A helical minibinder against a MOSC domain-containing protein

The target is a MOSC domain-containing protein from Litorivicinus lipolyticus, and the sequence used may represent a single domain of it.

Target sequence: MSIDGLWVYPLKSGAGRALQSATLDRLGVSGDRAFVLTDADGRFLSARADPRISQISFDGQHFSRHGQPSPPLAWAPGAGDVSIWARQQPGQCAADEVNAWFSQTLGRTALLWRLPAEAGLHFGDSNPVMVLYQATVDAIQLALGRPFGAEQLRPNILLSGGQAFAESELGPLSFDGVTLEPVEPCTRCKMINLTPGAEAYPESLDVSRALKSLDVDFVAGMHYRVLTAGTIRR

Starting binder: SIEDIQEALRRYLIERLERLLRRVQAGRYSNRDLDRIMQLLDDAGDPRLNKYIDEIQRAARDPDPDRQRRRLIAILREALRILRQ

A model of the two together, with the target as the first chain:
């Protein structure tokens, strides 16, 4: 079993970035969900609220949408609070010119936040590494009858081999001294119908229909936690 | 059909919310369970449920665990009533 792909998702609900190597620690893939957008009240804005958030990429220095880069990142002094569903956690808000860029490109108030220094947290879920078989992607593509890429399921690690939808049977993983422990199946919501880069959700719910026809209780992938930190390579 | 998949997704959401309601009723729930409840309600895409998402977020901040639990039960029962229509 080999690694066919690695991804990080710097902005929560934002575009993924493919990697040749990933550094993992207890918080997951380095840089994963390091940033979040909120409304004026500090409440999380997801791609469910605005699918165009999934178009926003990060290259390590600038965010971009439709090829238009953000200003250089700068941060307001002090910490504030970010609400992500039922969670409250600290964050540092971006400077006004950066927030203006996000608000302009999304046509609504949107404030960018990062983790404060030494927070030991990220804006993602508590089981931060999503593992997926290429065979699962291939089965969905076959059921759809059209191209379908792994990135639409937002994995961190894509594995060759295995059987479609058998990630929950895979057990512990070890790559290059990094060890991962399985936690729970990844249940999929209607968000999987959002093609990366799309302006809006398709009305057909085709991917959800494919999962239903495959009789997998809307599961695709497995959430893992990191036991032994290190760097893995594809 | 589209109607069949919409019904299947609705039944899936109801089943998952009912399981989480039983955990809340038993007093055996966490903030992770509340995150999941809010995500499921958002996944439904029903504007009538948006106020319940907000109410759950506010209830999650209630420091009195018995009052929090009672508020969450009431909210979930109303959200399920709407979904079952």
């Amino acid at each position: 079993m080999s690694i066919d792909g690695l991804w990080v998702y710097p902005l929560k609900s934002g575009a993924g970035r493919a990697l040749q190597s990933a550094t993992l620690d207890r918080l997951g893939v380095s840089g994963d969900r390091a940033f979040v957008l909120t409304d004026a009240d500090g409440r999380f804005l997801s791609a469910r609220a605005d699918p165009r958030i999934s178009q926003i990429s990060f290259d390590g220095q600038h965010f971009s949408r439709h090829g238009q880069p953000s200003p250089p990142l700068a941060w307001a002094p002090g910490a504030g609070d970010v609400s992500i569903w039922a969670r409250q956690q600290p964050g540092q808000c971006a400077a006004d010119e950066v927030n203006a860029w996000f608000s302009q490109t999304l046509g609504r108030t949107a404030l960018l936040w990062r983790l404060p220094a030494e927070a030991g947290l990220h804006f993602g879920d508590s089981n931060p590494v999503m593992v997926l078989y290429q065979a699962t992607v291939d089965a969905i593509q076959l059921a759809l009858g059209r191209p379908f890429g792994a990135e639409q399921l937002r994995p961190n690690i894509l594995l060759s081999g295995g059987q479609a939808f058998a990630e929950s049977e895979l057990g512990p993983l070890s790559f290059d001294g990094v060890t991962l422990e399985p936690v729970e199946p990844c249940t999929r919501c209607k968000m999987i119908n959002l093609t990366p880069g799309a302006e809006a959700y398709p009305e057909s719910l085709d991917v959800s229909r494919a999962l239903k026809s495959l009789d997998v209780d809307f599961v695709a992938g497995m959430h893992y936690r990191v036991l032994t930190a290190g760097t893995i390579r594809r | 059909s589209i109607e069949d998949i919409q019904e299947a997704l609705r039944r899936y959401l109801i089943e998952r919310l009912e399981r989480l309601l039983r955990r809340v009723q038993a007093g055996r729930y966490s903030n992770r369970d509340l995150d999941r409840i809010m995500q499921l309600l958002d996944d439904a895409g029903d504007p009538r449920l948006n106020k319940y998402i907000d109410e759950i977020q506010r209830a999650a901040r209630d420091p009195d665990p018995d009052r929090q639990r009672r508020r969450l039960i009431a909210i979930l029962r109303e959200a399920l009533r709407i979904l079952r229509q």

The site spans loops, strands and helical segments of the target. It includes the aromatic residues Trp85 and Phe218, the basic Arg48, Arg87 and Lys190, and the acidic Glu184 and Asp217. The 85-residue binder starts with helix 1 against target Phe218, helix 2 running past target Arg87, Trp85 and Arg48, and helix 3 adding hydrogen bonds near target Trp85. All structures and binding effects here are computed, so experiments might show something different.

Each mutant is compared with the parent sequence, meaning the best binder found up to that point.

1. D35N/A44T alters helix 2. Binder Asp35 lies against target Trp85, hydrogen-bonds to the Ala86 backbone and forms a salt bridge with Arg87, while binder Ala44 grazes target Lys190. Predicted binding is much weaker, and the binder cannot be placed reliably. Losing the charge that pairs with Arg87 is a plausible cause, though A44T may contribute.

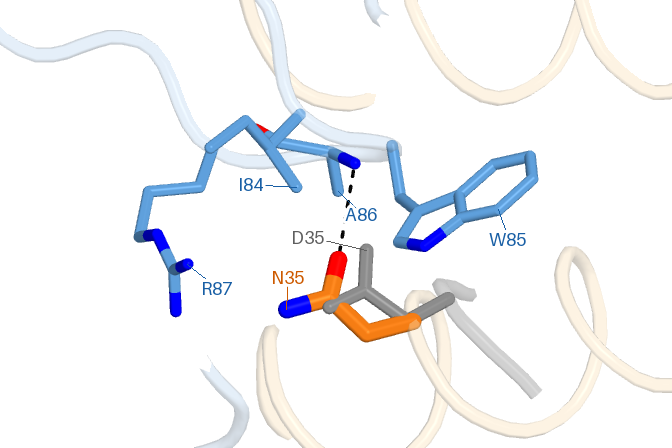
D35N beside target Trp85, Ala86 and Arg87, with the old side chain in gray, the new one in orange and target residues in blue. The close-ups each come from a single predicted structure, whose polar contacts are dashed; the text goes by what most predictions agree on, which may be fewer bonds.

2. L34E/D35Q replaces the same aspartate with a longer amide and puts an acid at binder Leu34, which only brushes target Ala86. The pair is computed to be highly unfavorable, with no dependable binding arrangement. Both mutants that neutralize Asp35 fare badly, suggesting that its charge matters, although neither changes it alone.

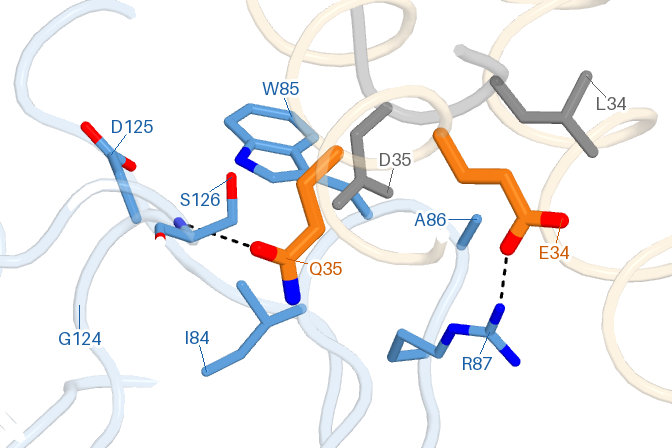
L34E/D35Q near target Trp85, Ala86, Arg87 and Asp125.

3. D43N/G45P changes binder Asp43, which pairs with target Arg48 and touches Cys189, and binder Gly45, a loop residue just within reach of target Lys190. Predicted binding is far weaker, and the complex is too uncertain to read contacts from. The lost charge could be responsible, as could a rigid proline in place of flexible glycine just after helix 2.

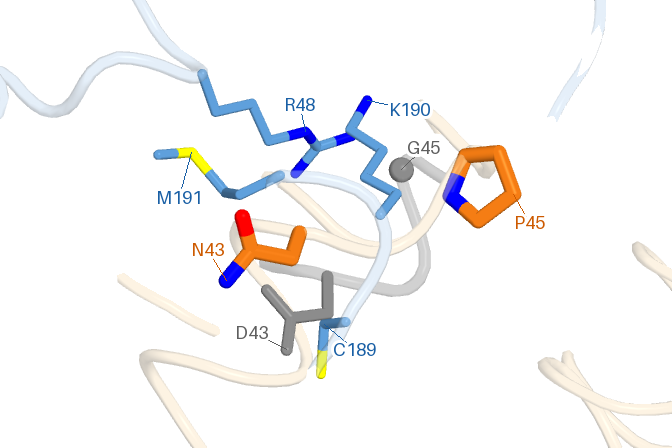
D43N/G45P with target Arg48, Cys189 and Lys190.

4. L13Y replaces a helix 1 leucine that has no consistent target contact. Predicted binding is much stronger, and this mutant becomes the parent sequence. The tyrosine itself only grazes target Lys190, but binder Leu9 trades target Ser208 for Lys190, and binder Asp43 gains backbone hydrogen bonding with that lysine. The larger ring may act indirectly, settling both helices around it.

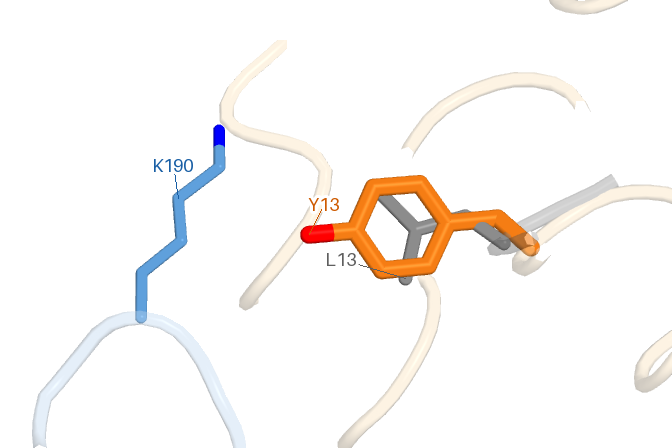
L13Y beside target Lys190.

5. Y13D/D42Q replaces that tyrosine along with binder Asp42, which forms a salt bridge with target Arg48 and rests on Trp85. The combination is computed to be strongly unfavorable. Binder Asp13 makes no lasting contact, and binder Leu9 leaves target Lys190. Binder Gln42 still touches target Arg48 and Trp85 but cannot form the ion pair. Either loss could explain the result.

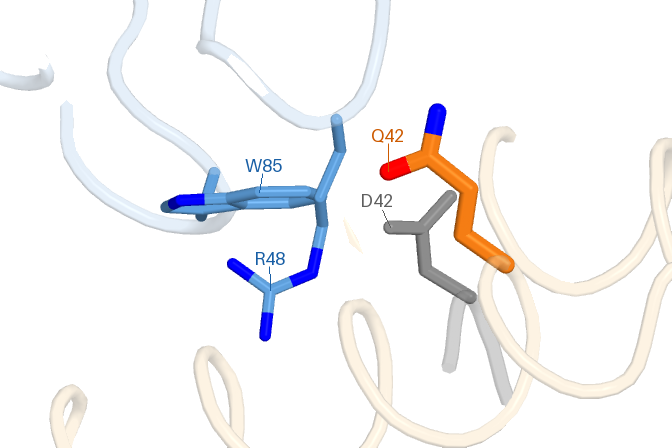
D42Q with target Arg48 and Trp85.

6. R36L removes a helix 2 arginine that hydrogen-bonds to target Thr187 in the parent sequence. Predicted binding is about the same, and the mutation is not kept. The leucine has no regular partner, and the salt bridge from binder Arg16 to target Asp217 also disappears, so both polar links seem dispensable here.

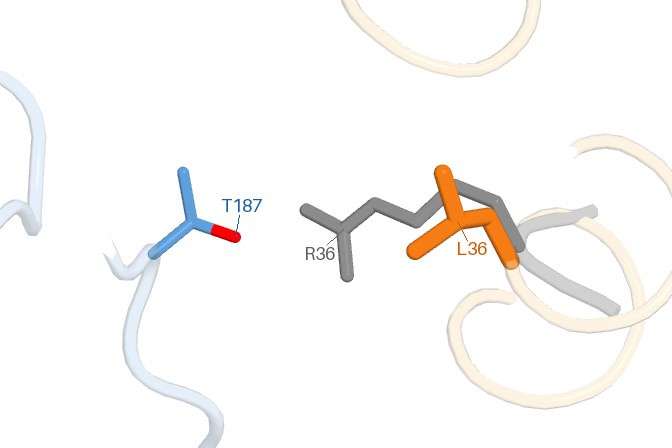
R36L near target Thr187.

7. R16H/D43Q changes binder Arg16, the partner of target Asp217, and binder Asp43, which now engages target Arg48, Cys189 and Lys190. The mutant has much weaker predicted binding and no reliable placement. Since the Arg16 bridge vanishes without evident cost in mutant 6, the longer, uncharged residue at position 43 is the likelier cause.

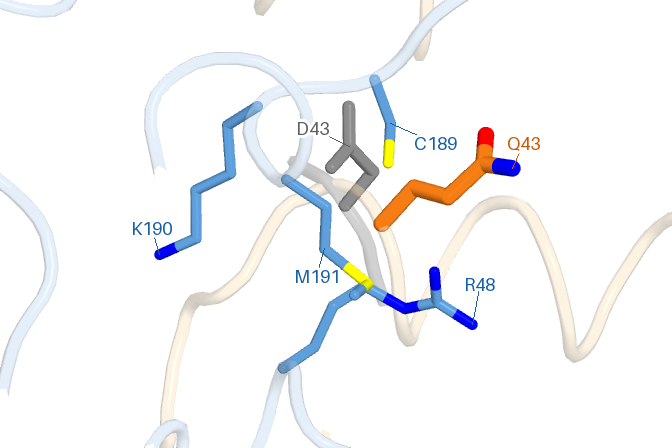
D43Q with target Arg48, Cys189 and Lys190.

8. Y12F/D43I removes the hydroxyl of binder Tyr12, which lies against target Asp217 and Phe218, and puts a hydrophobic residue in place of Asp43. This is computed to be very unfavorable. Binder Phe12 touches target Thr187 and Phe218. Binder Ile43 keeps the aspartate's neighbors and adds target Met191, but loses the Arg48 salt bridge and the hydrogen bond to the Lys190 backbone. Extra packing apparently cannot replace these polar contacts, though Y12F is not tested separately.

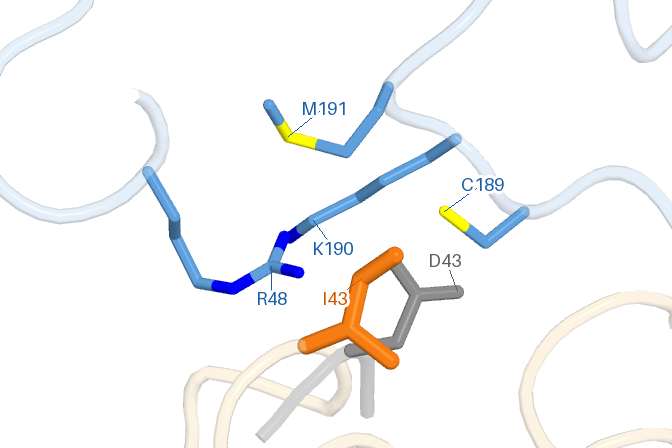
D43I among target Arg48, Cys189, Lys190 and Met191.

9. Y12H/Q39M changes the same tyrosine and binder Gln39, which rests on target Trp85. Predicted binding is stronger, and both mutations join the parent sequence. Binder His12 keeps target Phe218, while binder Met39 contacts target Trp85 and Asp125. Binder Arg36 switches to a salt bridge with target Glu184, and binder Arg16 moves from target Asp217 to Thr187. Methionine's flexible, nonpolar chain probably suits the indole ring, but the gain cannot be assigned to one mutation.

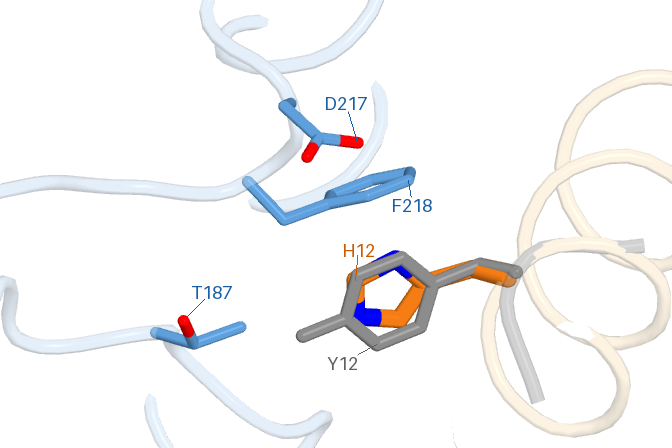
Y12H with target Thr187, Asp217 and Phe218.

10. N31Q/M38V alters binder Asn31, which scarcely reaches target Ala86, and binder Met38, which sits on target Trp85 and Ala86. The pair is computed to be favorable and is carried forward. Binder Val38 retains both contacts. Binder Gln31 hydrogen-bonds to the target Ala86 backbone and leans on Arg87, while binder Asp35 gains a bond to the target Arg87 backbone. Glutamine's extra reach may explain this, although the compact valine could also help.

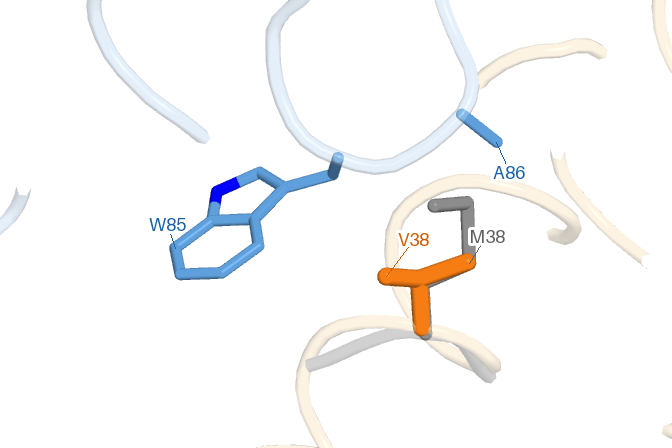
M38V against target Trp85 and Ala86.

11. L41M swaps a helix 2 leucine that makes no sustained target contact. It is computed to be roughly neutral and is not adopted. The methionine does not engage the target either, as might be expected of a conservative exchange outside the contact surface.

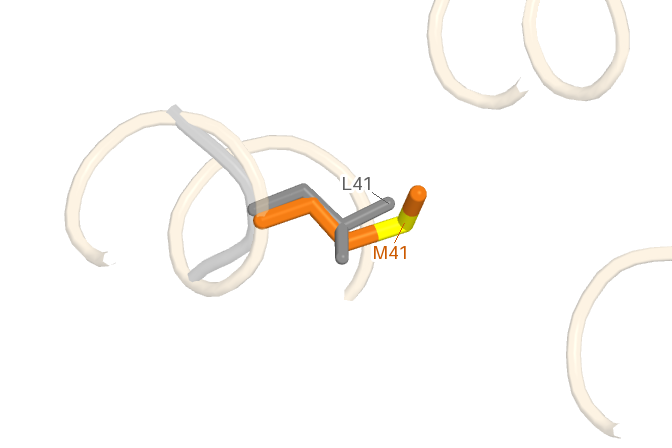
L41M, with no target residue close enough to draw.

12. L34E/D42S changes binder Leu34, at the edge of target Ala86, and binder Asp42, which engages target Arg48 and Trp85. Predicted binding is weaker. Binder Glu34 remains marginal, while binder Ser42 gives up the salt bridge and only skims its two target neighbors. Binder Gln31 also loses its hydrogen bond to target Ala86. Together with mutant 5, this suggests that position 42 needs its acid, though L34E may share the blame.

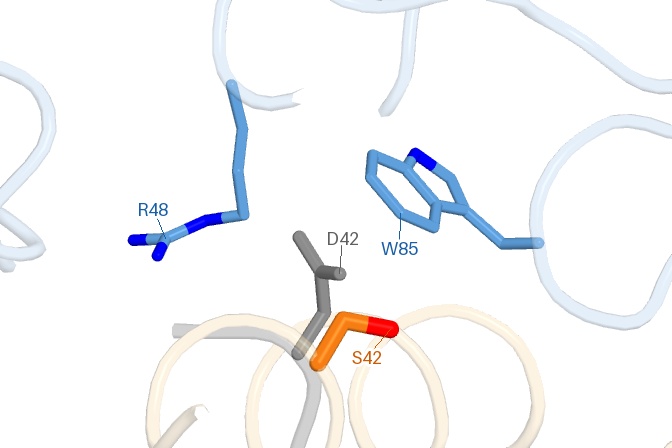
D42S with target Arg48 and Trp85.

13. N50D adds a charge on helix 3, where the asparagine has no persistent target partner. Predicted binding is essentially unchanged, and the parent sequence stays. The aspartate finds no partner either, which probably explains the indifference.

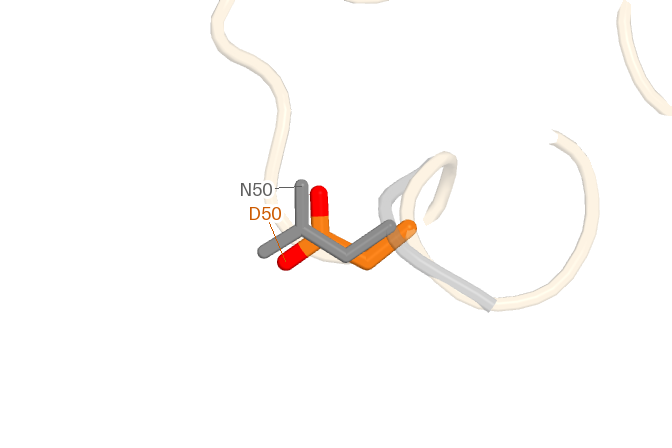
N50D, with no target residue near enough to show.

14. L9V/V38I shortens binder Leu9, which contacts target Lys190 and Phe218, and enlarges binder Val38, which contacts target Trp85 and Ala86. The mutant is computed to be unfavorable. Both new residues keep those partners. Elsewhere, binder Ile2, Ile5 and Asp43 lose target Leu205, Phe218 and Cys189 respectively, while binder His12 and Tyr13 gain contacts. Helix 1 may sit less well, but these mixed changes give no clear explanation.

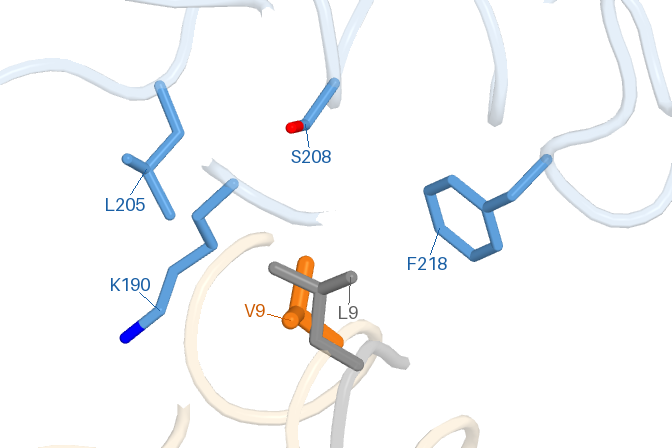
L9V with target Lys190, Leu205, Ser208 and Phe218.

15. I5K puts a charge at binder Ile5, which nestles among target Leu205, Ser208, Arg209, Lys212 and Phe218. The result is weaker predicted binding. The lysine only brushes target Ser204 and Arg209, binder Ile2 leaves target Leu205, and binder Asp43 loses a backbone hydrogen bond with target Lys190. A positive side chain probably fits poorly in a nonpolar patch flanked by basic residues.

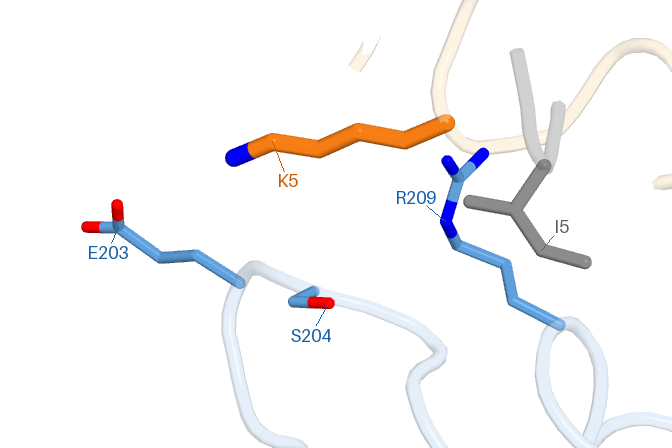
I5K near target Glu203, Ser204 and Arg209, with the old binder laid onto the new pose.

16. Q6E/R32Q changes binder Gln6, in glancing contact with target Leu205, and binder Arg32, which touches target Ser126 and pairs with Glu184. Predicted binding stays about level, and neither mutation is kept. Binder Glu6 remains peripheral, and binder Gln32 makes only faint contacts. The lost salt bridge may matter little because binder Arg36 also pairs with target Glu184.

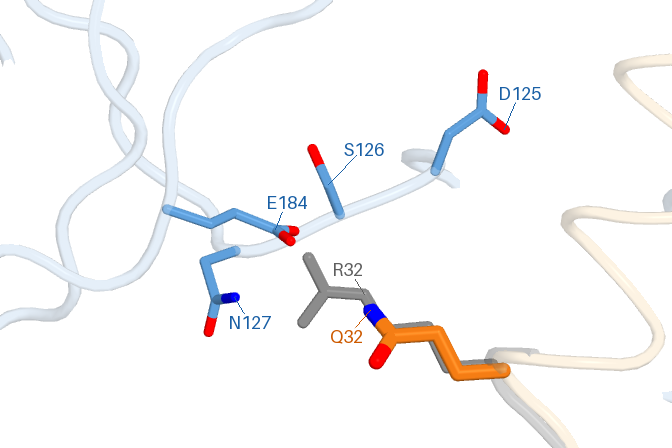
R32Q with target Asp125, Ser126 and Glu184.

The best design is mutant 10, which carries Y12H/L13Y/N31Q/M38V/Q39M and has much stronger predicted binding than the starting binder, with a confidently modelled interface.

Final binder: SIEDIQEALRRHYIERLERLLRRVQAGRYSQRDLDRIVMLLDDAGDPRLNKYIDEIQRAARDPDPDRQRRRLIAILREALRILRQ

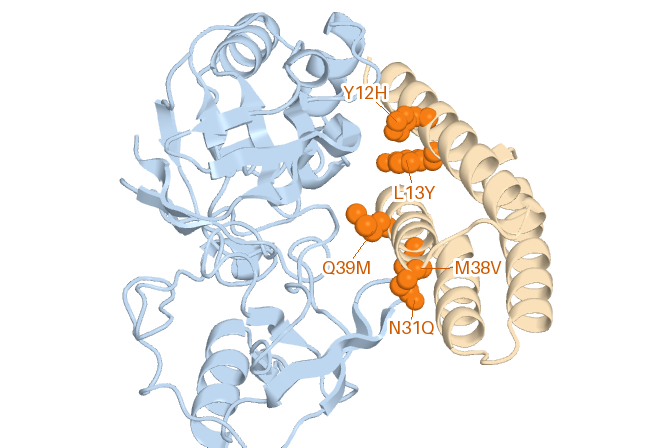
The final complex, with the target in pale blue, the binder in pale orange and side chains that differ from the start as orange spheres.

The predictions favor a binder whose helix 2 presents aspartates at positions 35, 42 and 43. In the final model, the first two pair with target Arg87 and Arg48, and the third hydrogen-bonds to the target Lys190 backbone. Every mutant replacing one of them has weaker predicted binding, even with a similar amide, although each carries a second mutation. Around target Trp85 and Ala86, the favored binder residues are nonpolar Val38 and Met39, plus Gln31 reaching the backbone, all supported by paired mutations.

On helix 1, the predictions favor hydrophobic Ile5 and Leu9 against target Phe218, accept histidine at position 12, and strongly prefer tyrosine to leucine at position 13, beside target Lys190. Binder positions 6, 32, 36, 41 and 50 tolerate the substitutions tried, so not every salt bridge or hydrogen bond appears essential. The changes to avoid are neutralizing the three aspartates, placing a positive charge at position 5 and, less certainly, shortening Leu9 or introducing an acid at position 13 or 34.